Scientist: What are we designing against, and where does the starting minibinder sit?

Colleague: The target is archease, a protein that assists the tRNA ligase RTCB. Everything said here about structure and binding comes from computed models, not from experiments.

Target sequence, archease: MEEKLPAYEENTSGYHNVIKKFEYLDHTADVQIHSWGDNIEETFEQAAMAMFNYMTDIDGVRPVKTVEITAEGTDYMSLLFHFMDEFLFLSSCDDFFMAREIKITNFDRENWRMEALGYGEDFNQERHGGKGTEVKAITYSAMQVIESEAKSEIFVIVDI

Starting binder sequence: RIYTPEEFKEMYEKYARRTEKQAESLYEYYLEQGGSDEKAFKFPLRLINAPLERFVEMLKEKMEEQRRAQQ

Structure prediction before any mutation:
Amino acid sequence: MEEKLPAYEENTSGYHNVIKKFEYLDHTADVQIHSWGDNIEETFEQAAMAMFNYMTDIDGVRPVKTVEITAEGTDYMSLLFHFMDEFLFLSSCDDFFMAREIKITNFDRENWRMEALGYGEDFNQERHGGKGTEVKAITYSAMQVIESEAKSEIFVIVDI
Amino acid sequence: RIYTPEEFKEMYEKYARRTEKQAESLYEYYLEQGGSDEKAFKFPLRLINAPLERFVEMLKEKMEEQRRAQQ
Repeated sequence: MEEKLPAYEENTSGYHNVIKKFEYLDHTADVQIHSWGDNIEETFEQAAMAMFNYMTDIDGVRPVKTVEITAEGTDYMSLLFHFMDEFLFLSSCDDFFMAREIKITNFDRENWRMEALGYGEDFNQERHGGKGTEVKAITYSAMQVIESEAKSEIFVIVDI
Repeated sequence: RIYTPEEFKEMYEKYARRTEKQAESLYEYYLEQGGSDEKAFKFPLRLINAPLERFVEMLKEKMEEQRRAQQ
């Protein structure tokens, strides 16, 4: 039996506004992303969404294409790196996919593996151009993944 | 999309520079952790190299598509 991918939910005007649980912190010539969430999955999702939002205003990205990635690691740090880098690769090659929203569909904490969907569209120069800066790399610099009872947080520096 | 040889070279160099930056940040992290867990360094290093390998495979596919379109 083939599993059906979750459909993107729309509001009454077409599609809902993106909930943003991230900010950008001032740092040297690079950008430090700070994301948070009610759980670690949401915090990962928000970190990747922050990366896309830096490259273009994600409120202007239409959720008309769905992409799927898988990622693996040996701890939270390498899993986060791989997760974000899989999406960065999609934005950098061939179709130049930009995600409006990201949903983790499987998070295997015992084996450090995950699956996620990105809802968005390929980059459109007229709608998305001139609204951000290219992200060139995910780095391990000052990377933190903090899981706590109150909220989870991520700090990750990306090279621009 | 059709790529010139110069475009292929530029994209390859882009991914090589990305790989270098990521590896430098990982190595600095490894040193900050005391430099004692070689496995904790080697596995993430493999993840850093994977995009360049995928890019090379993408180049091969695009070159083959271009050859077929010229027949």

Colleague: Two binder helices do most of the work. On the first, Y15 packs on the target's F89, R18 on L88 and A137, and Q22 on F81 and A137, with hydrogen bonds to D85 and the backbone of I138. K14 pairs with E134 and K21 with D159, both as salt bridges, while S25, L26 and Y29 meet Y140. On the second helix, L47 covers F81 and H82, R54 pairs with E86, and F55 and M58 reach C93. So the site is a greasy patch with acidic residues around it.

Scientist: The first mutant combines Y3E, K21I and Q22W. What is at stake?

Colleague: Y3 only grazes D94 on the target. K21 packs on D159 and forms a salt bridge with it, and Q22 has the packing and hydrogen bonds I just described. Together the changes are predicted to diminish binding, so the starting design remains the current lead. The mutant has no reliable modelled pose, so there are no new contacts to read. A likely factor is that I21 cannot pair with acidic D159, though the three changes can't be separated.

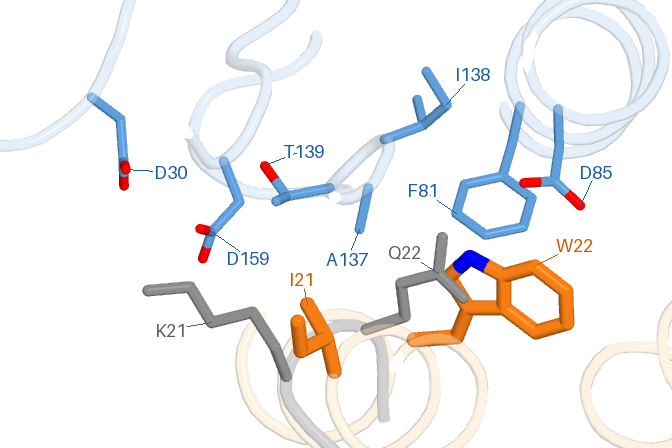
Q22W and K21I on the binder, old side chains in gray and new ones in orange, near target residues F81, D85, I138 and D159 in blue. In every panel, a dashed line is a polar contact in that particular model; the description keeps to bonds found in a majority of the models.

Scientist: Next is R46A alone, on the second helix. Does R46 touch anything?

Colleague: It has no steady contact with the target. Even so, predicted affinity falls, and the current lead stays. The model doesn't place this mutant with confidence, and the contacts offer no explanation for the drop.

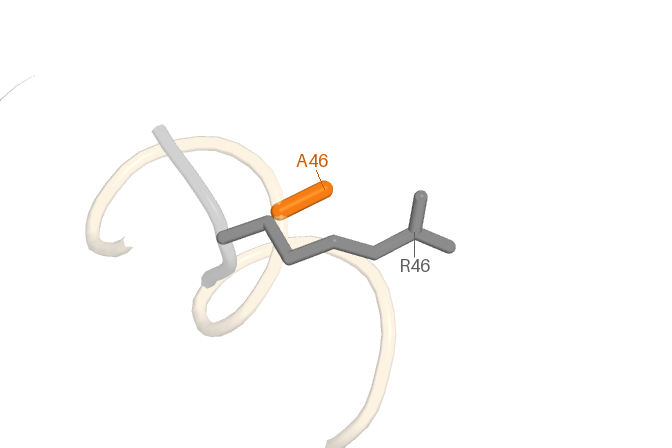
R46A on the binder, with no target residue close enough to be drawn.

Scientist: Then R1K, K9L and Y15F together?

Colleague: R1 packs on the target's F96, K9 touches nothing steadily, and Y15 packs on F89. This mutant is predicted to boost binding by a large margin and becomes the current lead, carrying all three changes. F15 now packs on S92 and C93 as well as F89, while K1 loses F96 and L9 still makes no steady contact. Nearby, K14 gains a hydrogen bond to the backbone of S92. Losing the polar hydroxyl probably suits F15's greasy surroundings, but the gain belongs to the set.

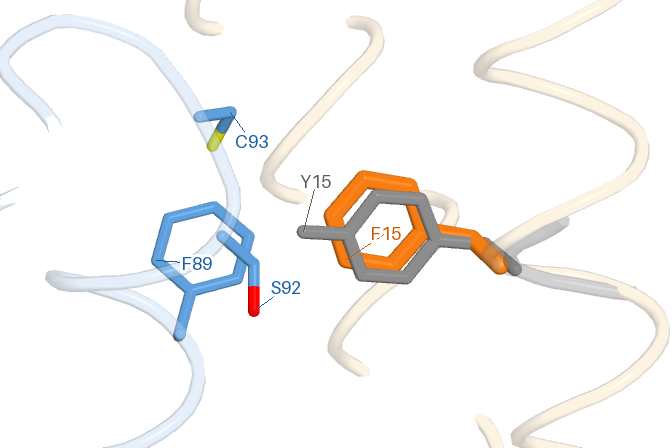
Y15F on the binder, beside target residues F89, S92 and C93.

Scientist: On that lead, what about R18Y, L47K and K62R?

Colleague: R18 now packs on L88 and A137 and hydrogen-bonds to S92 and the backbone of K136. L47 packs on H82, and K62 forms a salt bridge with D94. Predicted affinity falls steeply, and the current lead is unchanged. No dependable pose comes out for the mutant. One plausible cost is putting a charged lysine at 47, where a greasy side chain had been packing, but any of the three could be responsible.

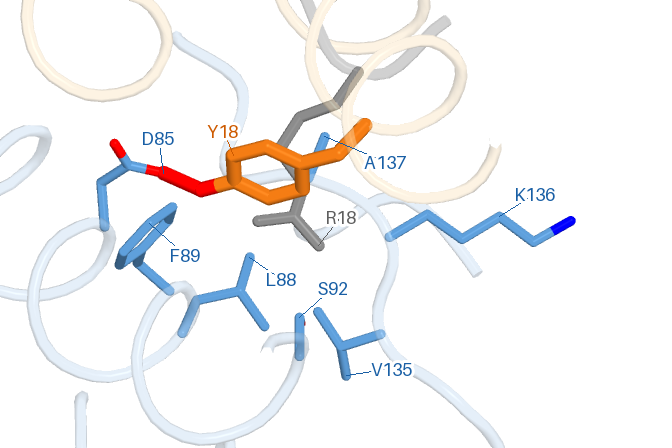
R18Y on the binder, near target residues D85, L88, S92, K136 and A137.

Scientist: And K14Q, L47T and K62N?

Colleague: K14 has a salt bridge with E134 and contacts S92, including its backbone. L47 still packs on H82, and K62 still pairs with D94. The combination is predicted to be very harmful, so the lead holds. Its pose is too uncertain to interpret. Q14 and N62 are both uncharged, so two salt bridges to acidic residues would be lost, which may be part of the reason.

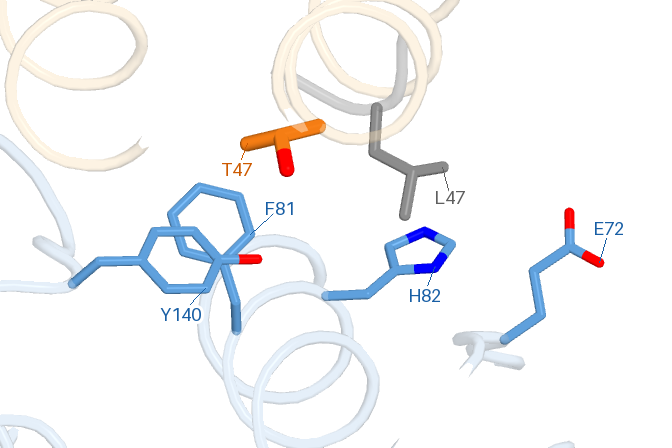
L47T, laid onto the earlier design's pose, near target residues E72, F81, H82 and Y140.

Scientist: What does E7Q do by itself?

Colleague: E7, on the first helix, has no steady contact with the target. The change is predicted to be harmless, with binding about the same, and it is not carried forward. Q7 makes no steady contact either. Q22 regains a hydrogen bond to D85, but that doesn't shift the overall result. A position this far from the target probably has little direct say.

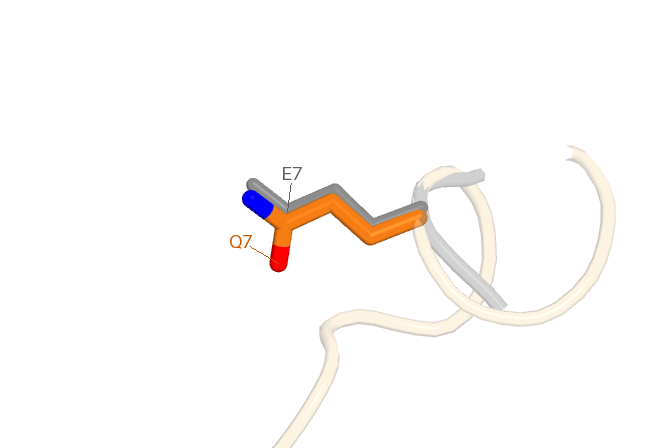
E7Q on the binder, with no target residue close enough to be drawn.

Scientist: Now F8W, K39G and F43E?

Colleague: F8 touches nothing steadily, K39 packs on T74, and F43 packs on E72, G73 and T74. Predicted affinity falls, so the current lead stays. W8 remains without contact and G39 loses T74, while E43 keeps only a hydrogen bond to T74. R18 gains a salt bridge with D85 and L47 reaches S78 and Y140, yet F15 loses S92 and K14 loses its hydrogen bond to the S92 backbone. The acidic E43 beside the target's E72 may be unfavorable, though the trio can't be untangled.

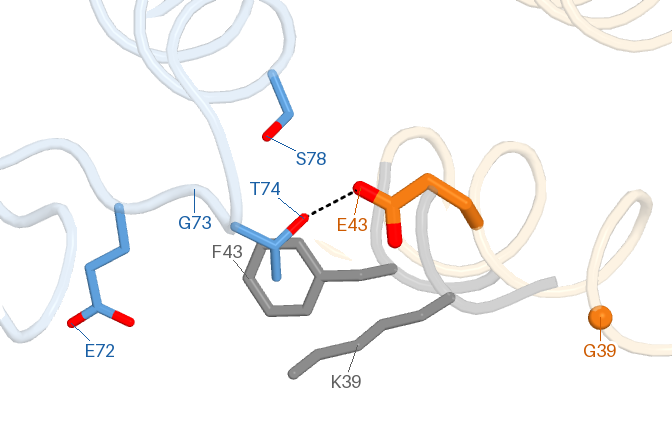
F43E and K39G on the binder, near target residues E72, G73, T74 and S78.

Scientist: How about L26Y, P51R and K62S?

Colleague: L26 packs on Y140, P51 has only marginal contact with D85 and F89, and K62 holds its salt bridge with D94. The mutant is predicted to diminish binding severely, and the lead doesn't change. The model can't settle on a pose. S62 has no charge to offer D94, which could account for some of the loss, and the bulkier Y26 and R51 remain possible culprits.

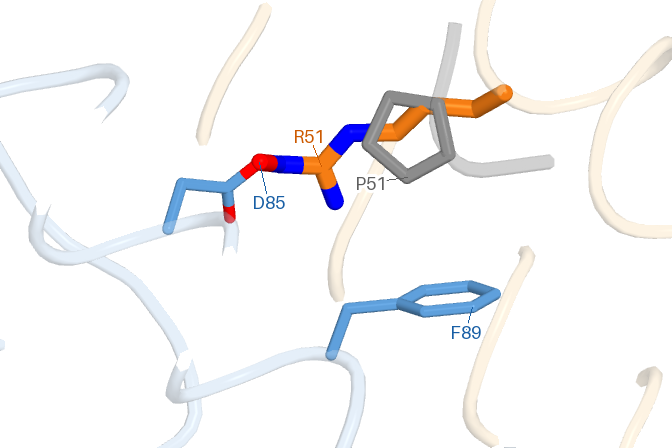
P51R on the binder, near target residues D85 and F89.

Scientist: Q22W comes back, this time with F43H and M58F. What are those residues doing?

Colleague: Q22 packs on F81, A137 and I138 and hydrogen-bonds to the backbone of I138. F43 packs on E72, G73 and T74, and M58 on C93 and D94. Predicted affinity drops sharply, and the current lead survives. Again there is no trustworthy pose. Tryptophan is much larger than glutamine and has no amide group, so it may fit poorly here, but its companions differ from those in its first appearance and either set could contribute.

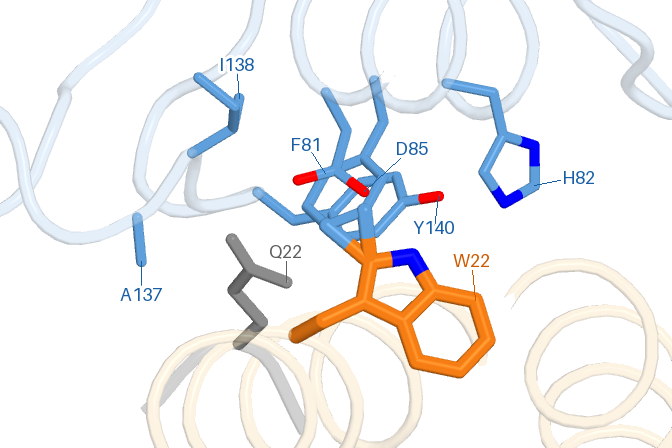
Q22W on the binder, near target residues F81, D85, A137 and I138.

Scientist: Then L26I, D37E and P44M?

Colleague: L26 packs on Y140, D37 touches nothing steadily, and P44 packs on S78 and Y140. This set is predicted to be helpful, and it becomes the current lead with all three changes kept. I26 packs on F81 as well as Y140, whereas M44 has no steady contact and E37 still has none. R18 gains a salt bridge with D85, although M11, K14 and F15 each lose a contact around S92 and C93. I26 keeps a greasy side chain against aromatic neighbors, a reasonable partial explanation.

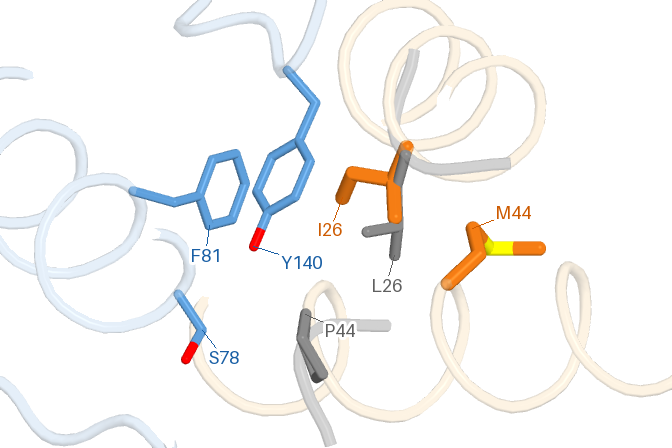
L26I and P44M on the binder, near target residues S78, F81 and Y140.

Scientist: K14R alone, on the new lead?

Colleague: K14 forms a salt bridge with E134. The swap is predicted to be harmless: binding is essentially level, and the lead keeps K14. R14 makes the same salt bridge, and R18 picks up packing on F89. Both side chains are positively charged, which likely explains why little changes.

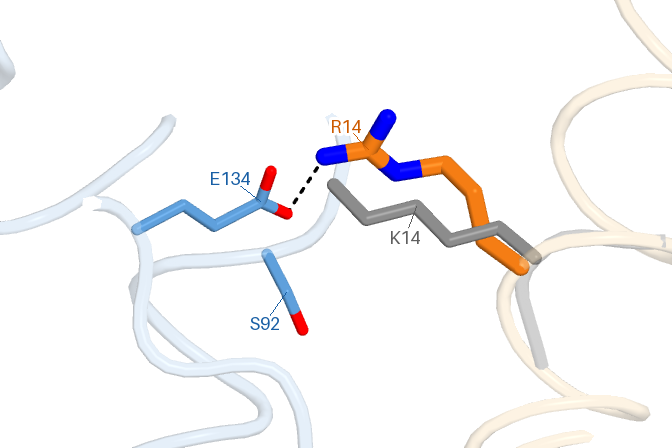
K14R on the binder, near target residues S92 and E134.

Scientist: What about E57R, also alone?

Colleague: E57, on the second helix, has no steady contact with the target. The change is predicted to boost binding, and the mutant becomes the current lead. R57 makes no steady contact either. Elsewhere, R54 adds packing on E86, and R18 trades its bonds with D85 for a hydrogen bond to the backbone of K136. Swapping a negative charge for a positive one may suit a site with several acidic residues, but no direct contact proves it.

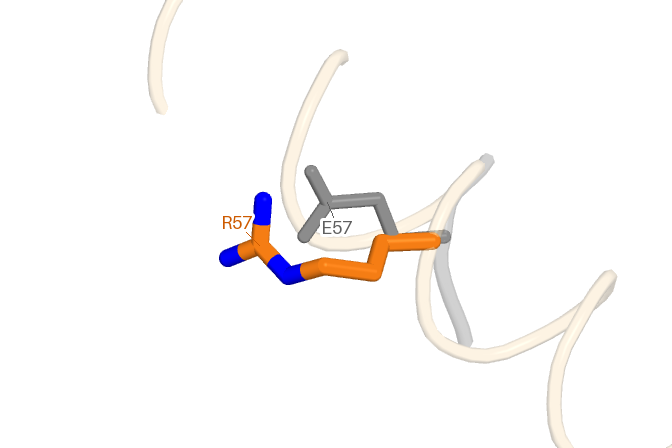
E57R on the binder, with no target residue close enough to be drawn.

Scientist: Next, S25Y, L47M and R54N?

Colleague: S25 packs on T139 and Y140 and hydrogen-bonds to the backbone of Y140. L47 packs on S78 and Y140, and its own backbone hydrogen-bonds to H82. R54 packs on E86 and F89 and forms a salt bridge with E86. Predicted affinity falls by a wide margin, leaving the lead in place. The mutant's pose is unresolved. N54 is neutral, so losing the charge pairing with E86 is one likely contributor among three changes.

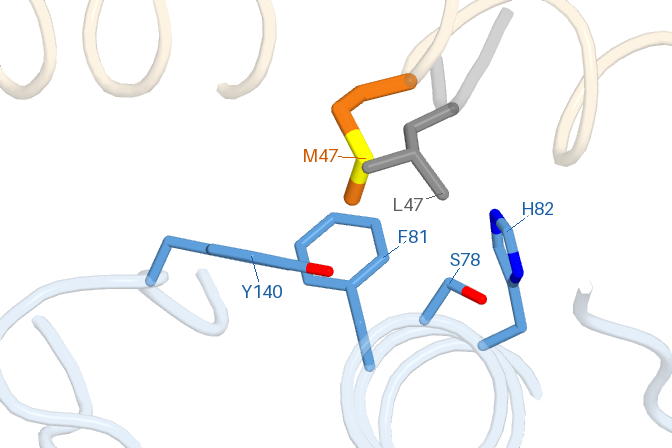
L47M on the binder, near target residues S78, F81, H82 and Y140.

Scientist: R18K, F43Y and R46E?

Colleague: R18 packs on L88, K136 and A137 and hydrogen-bonds to S92 and the K136 backbone. F43 no longer has a steady contact in this lead, and R46 just grazes T74. The set is predicted to be severely harmful, and the lead stands. No confident placement is available. K18 keeps the positive charge but has fewer hydrogen-bonding groups than arginine, which may matter; E46 also reverses a charge, so the blame is shared.

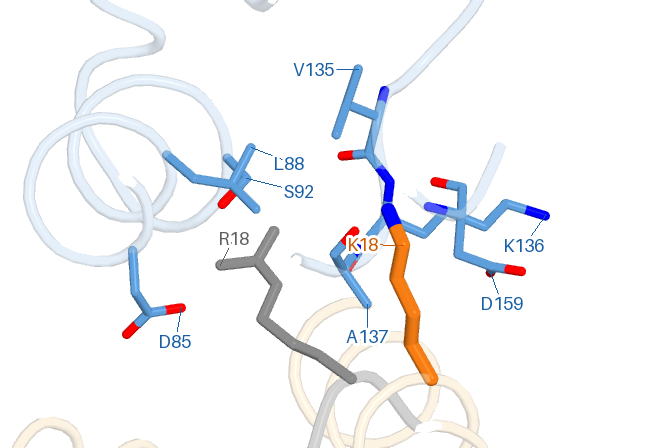
R18K, laid onto the earlier design's pose, near target residues D85, L88, S92, K136 and A137.

Scientist: And R46H by itself?

Colleague: R46 has that same slight contact with T74. Binding is predicted to stay about level, so the change is harmless but not adopted. H46 touches T74 just as lightly. R18, P51 and F55 each lose one packing contact, with no clear effect on the result. With so little contact at 46, a small response is unsurprising.

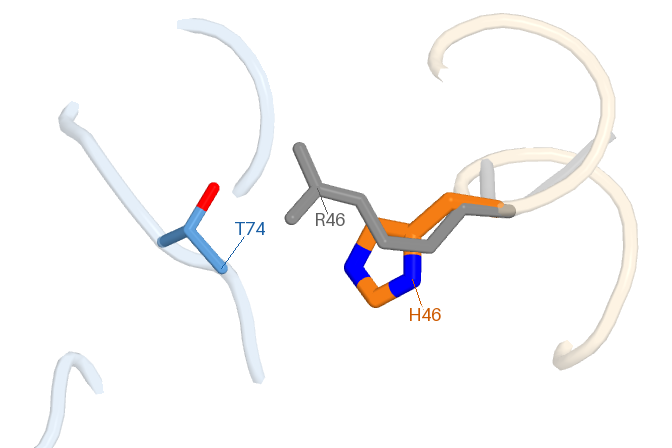
R46H on the binder, near target residue T74.

Scientist: L47Y, R54T and F55L?

Colleague: L47 packs on S78 and Y140, with its backbone bonded to H82. R54 pairs with E86 and packs on F89, and F55 also packs on F89. The mutant is predicted to diminish binding greatly, and the current lead remains. Its pose can't be relied on. T54 cannot replace the charge facing E86, a probable part of the loss, while Y47 and L55 can't be judged separately.

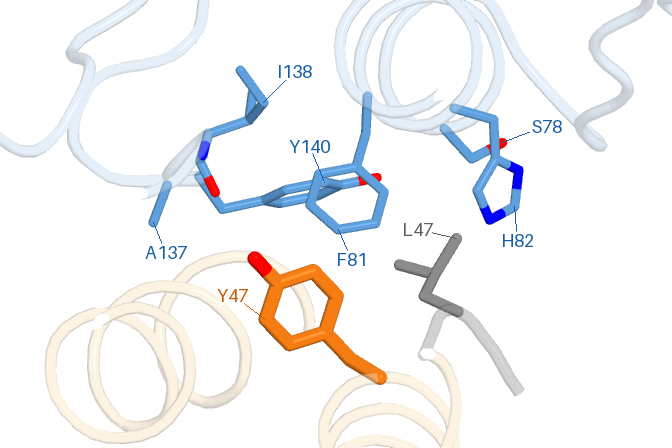
L47Y, laid onto the earlier design's pose, near target residues S78, F81, H82 and Y140.

Scientist: Y3A, S25Y and L47I?

Colleague: Y3 hydrogen-bonds to D94. S25 packs on T139 and Y140 and bonds to the Y140 backbone, and L47 has the contacts just described. Predicted affinity falls heavily, so the lead is kept. This time the pose is readable. A3 touches nothing steadily. Y25 packs on T139 and D159 and hydrogen-bonds to D159, but gives up Y140. I47 shifts to F81 and H82 and keeps its backbone bond to H82. K21 also loses packing on A137 and T139. The small A3 cannot replace tyrosine's polar contact, though that is only one candidate cause.

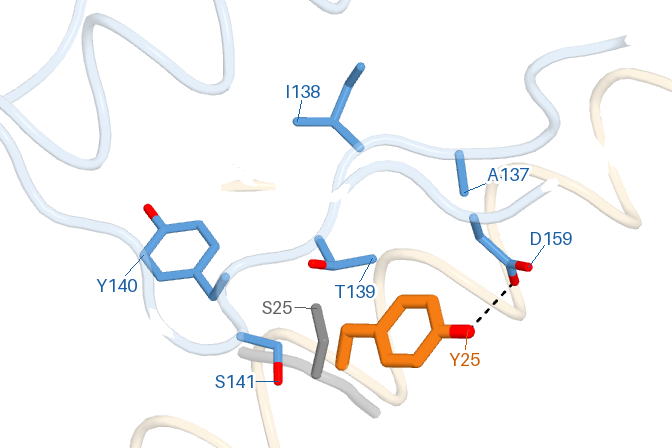
S25Y on the binder, near target residues T139, Y140 and D159.

Scientist: So which design comes out on top?

Colleague: The one carrying R1K, K9L, Y15F, L26I, D37E, P44M and E57R. It is predicted to bind far better than the start.

Best design sequence: KIYTPEEFLEMYEKFARRTEKQAESIYEYYLEQGGSEEKAFKFMLRLINAPLERFVRMLKEKMEEQRRAQQ

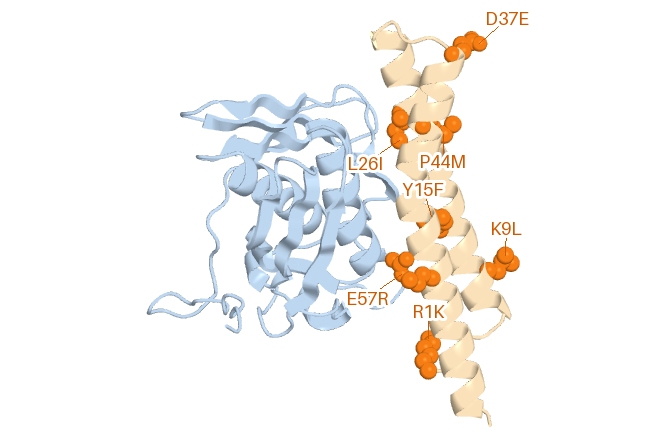
The whole final complex, with the target in pale blue, the binder in pale orange and the side chains that differ from the start as orange spheres.

Scientist: What does this target want from a binder?

Colleague: The predictions favor greasy side chains in the middle. Phenylalanine at 15 sits by F89, and isoleucine at 26 by F81 and Y140, though each arrived in a group. Leucine at 47 looks worth keeping: lysine, threonine, methionine, tyrosine and isoleucine all appeared in much weaker mutants, always with other changes.

Around that center, they favor positive charge facing acid: K14 toward E134, K21 toward D159, R54 toward E86 and K62 toward D94. Only position 14 has a clean test, where arginine does as well as lysine. R18 is best left as arginine, since tyrosine and lysine both came with large losses, again in company.

Q22 and S25 pair polar contacts with packing, and the larger W22 and Y25 each appeared twice in weaker mutants, so bulk there is a risk. Y3 is worth keeping for D94.

Positions without direct contact need testing, not assumptions: E7Q changes little, E57R helps, and at 46 alanine hurts in the starting design while histidine is neutral in a later one. Above all, avoid removing charges that face acidic residues, or crowding the small polar positions.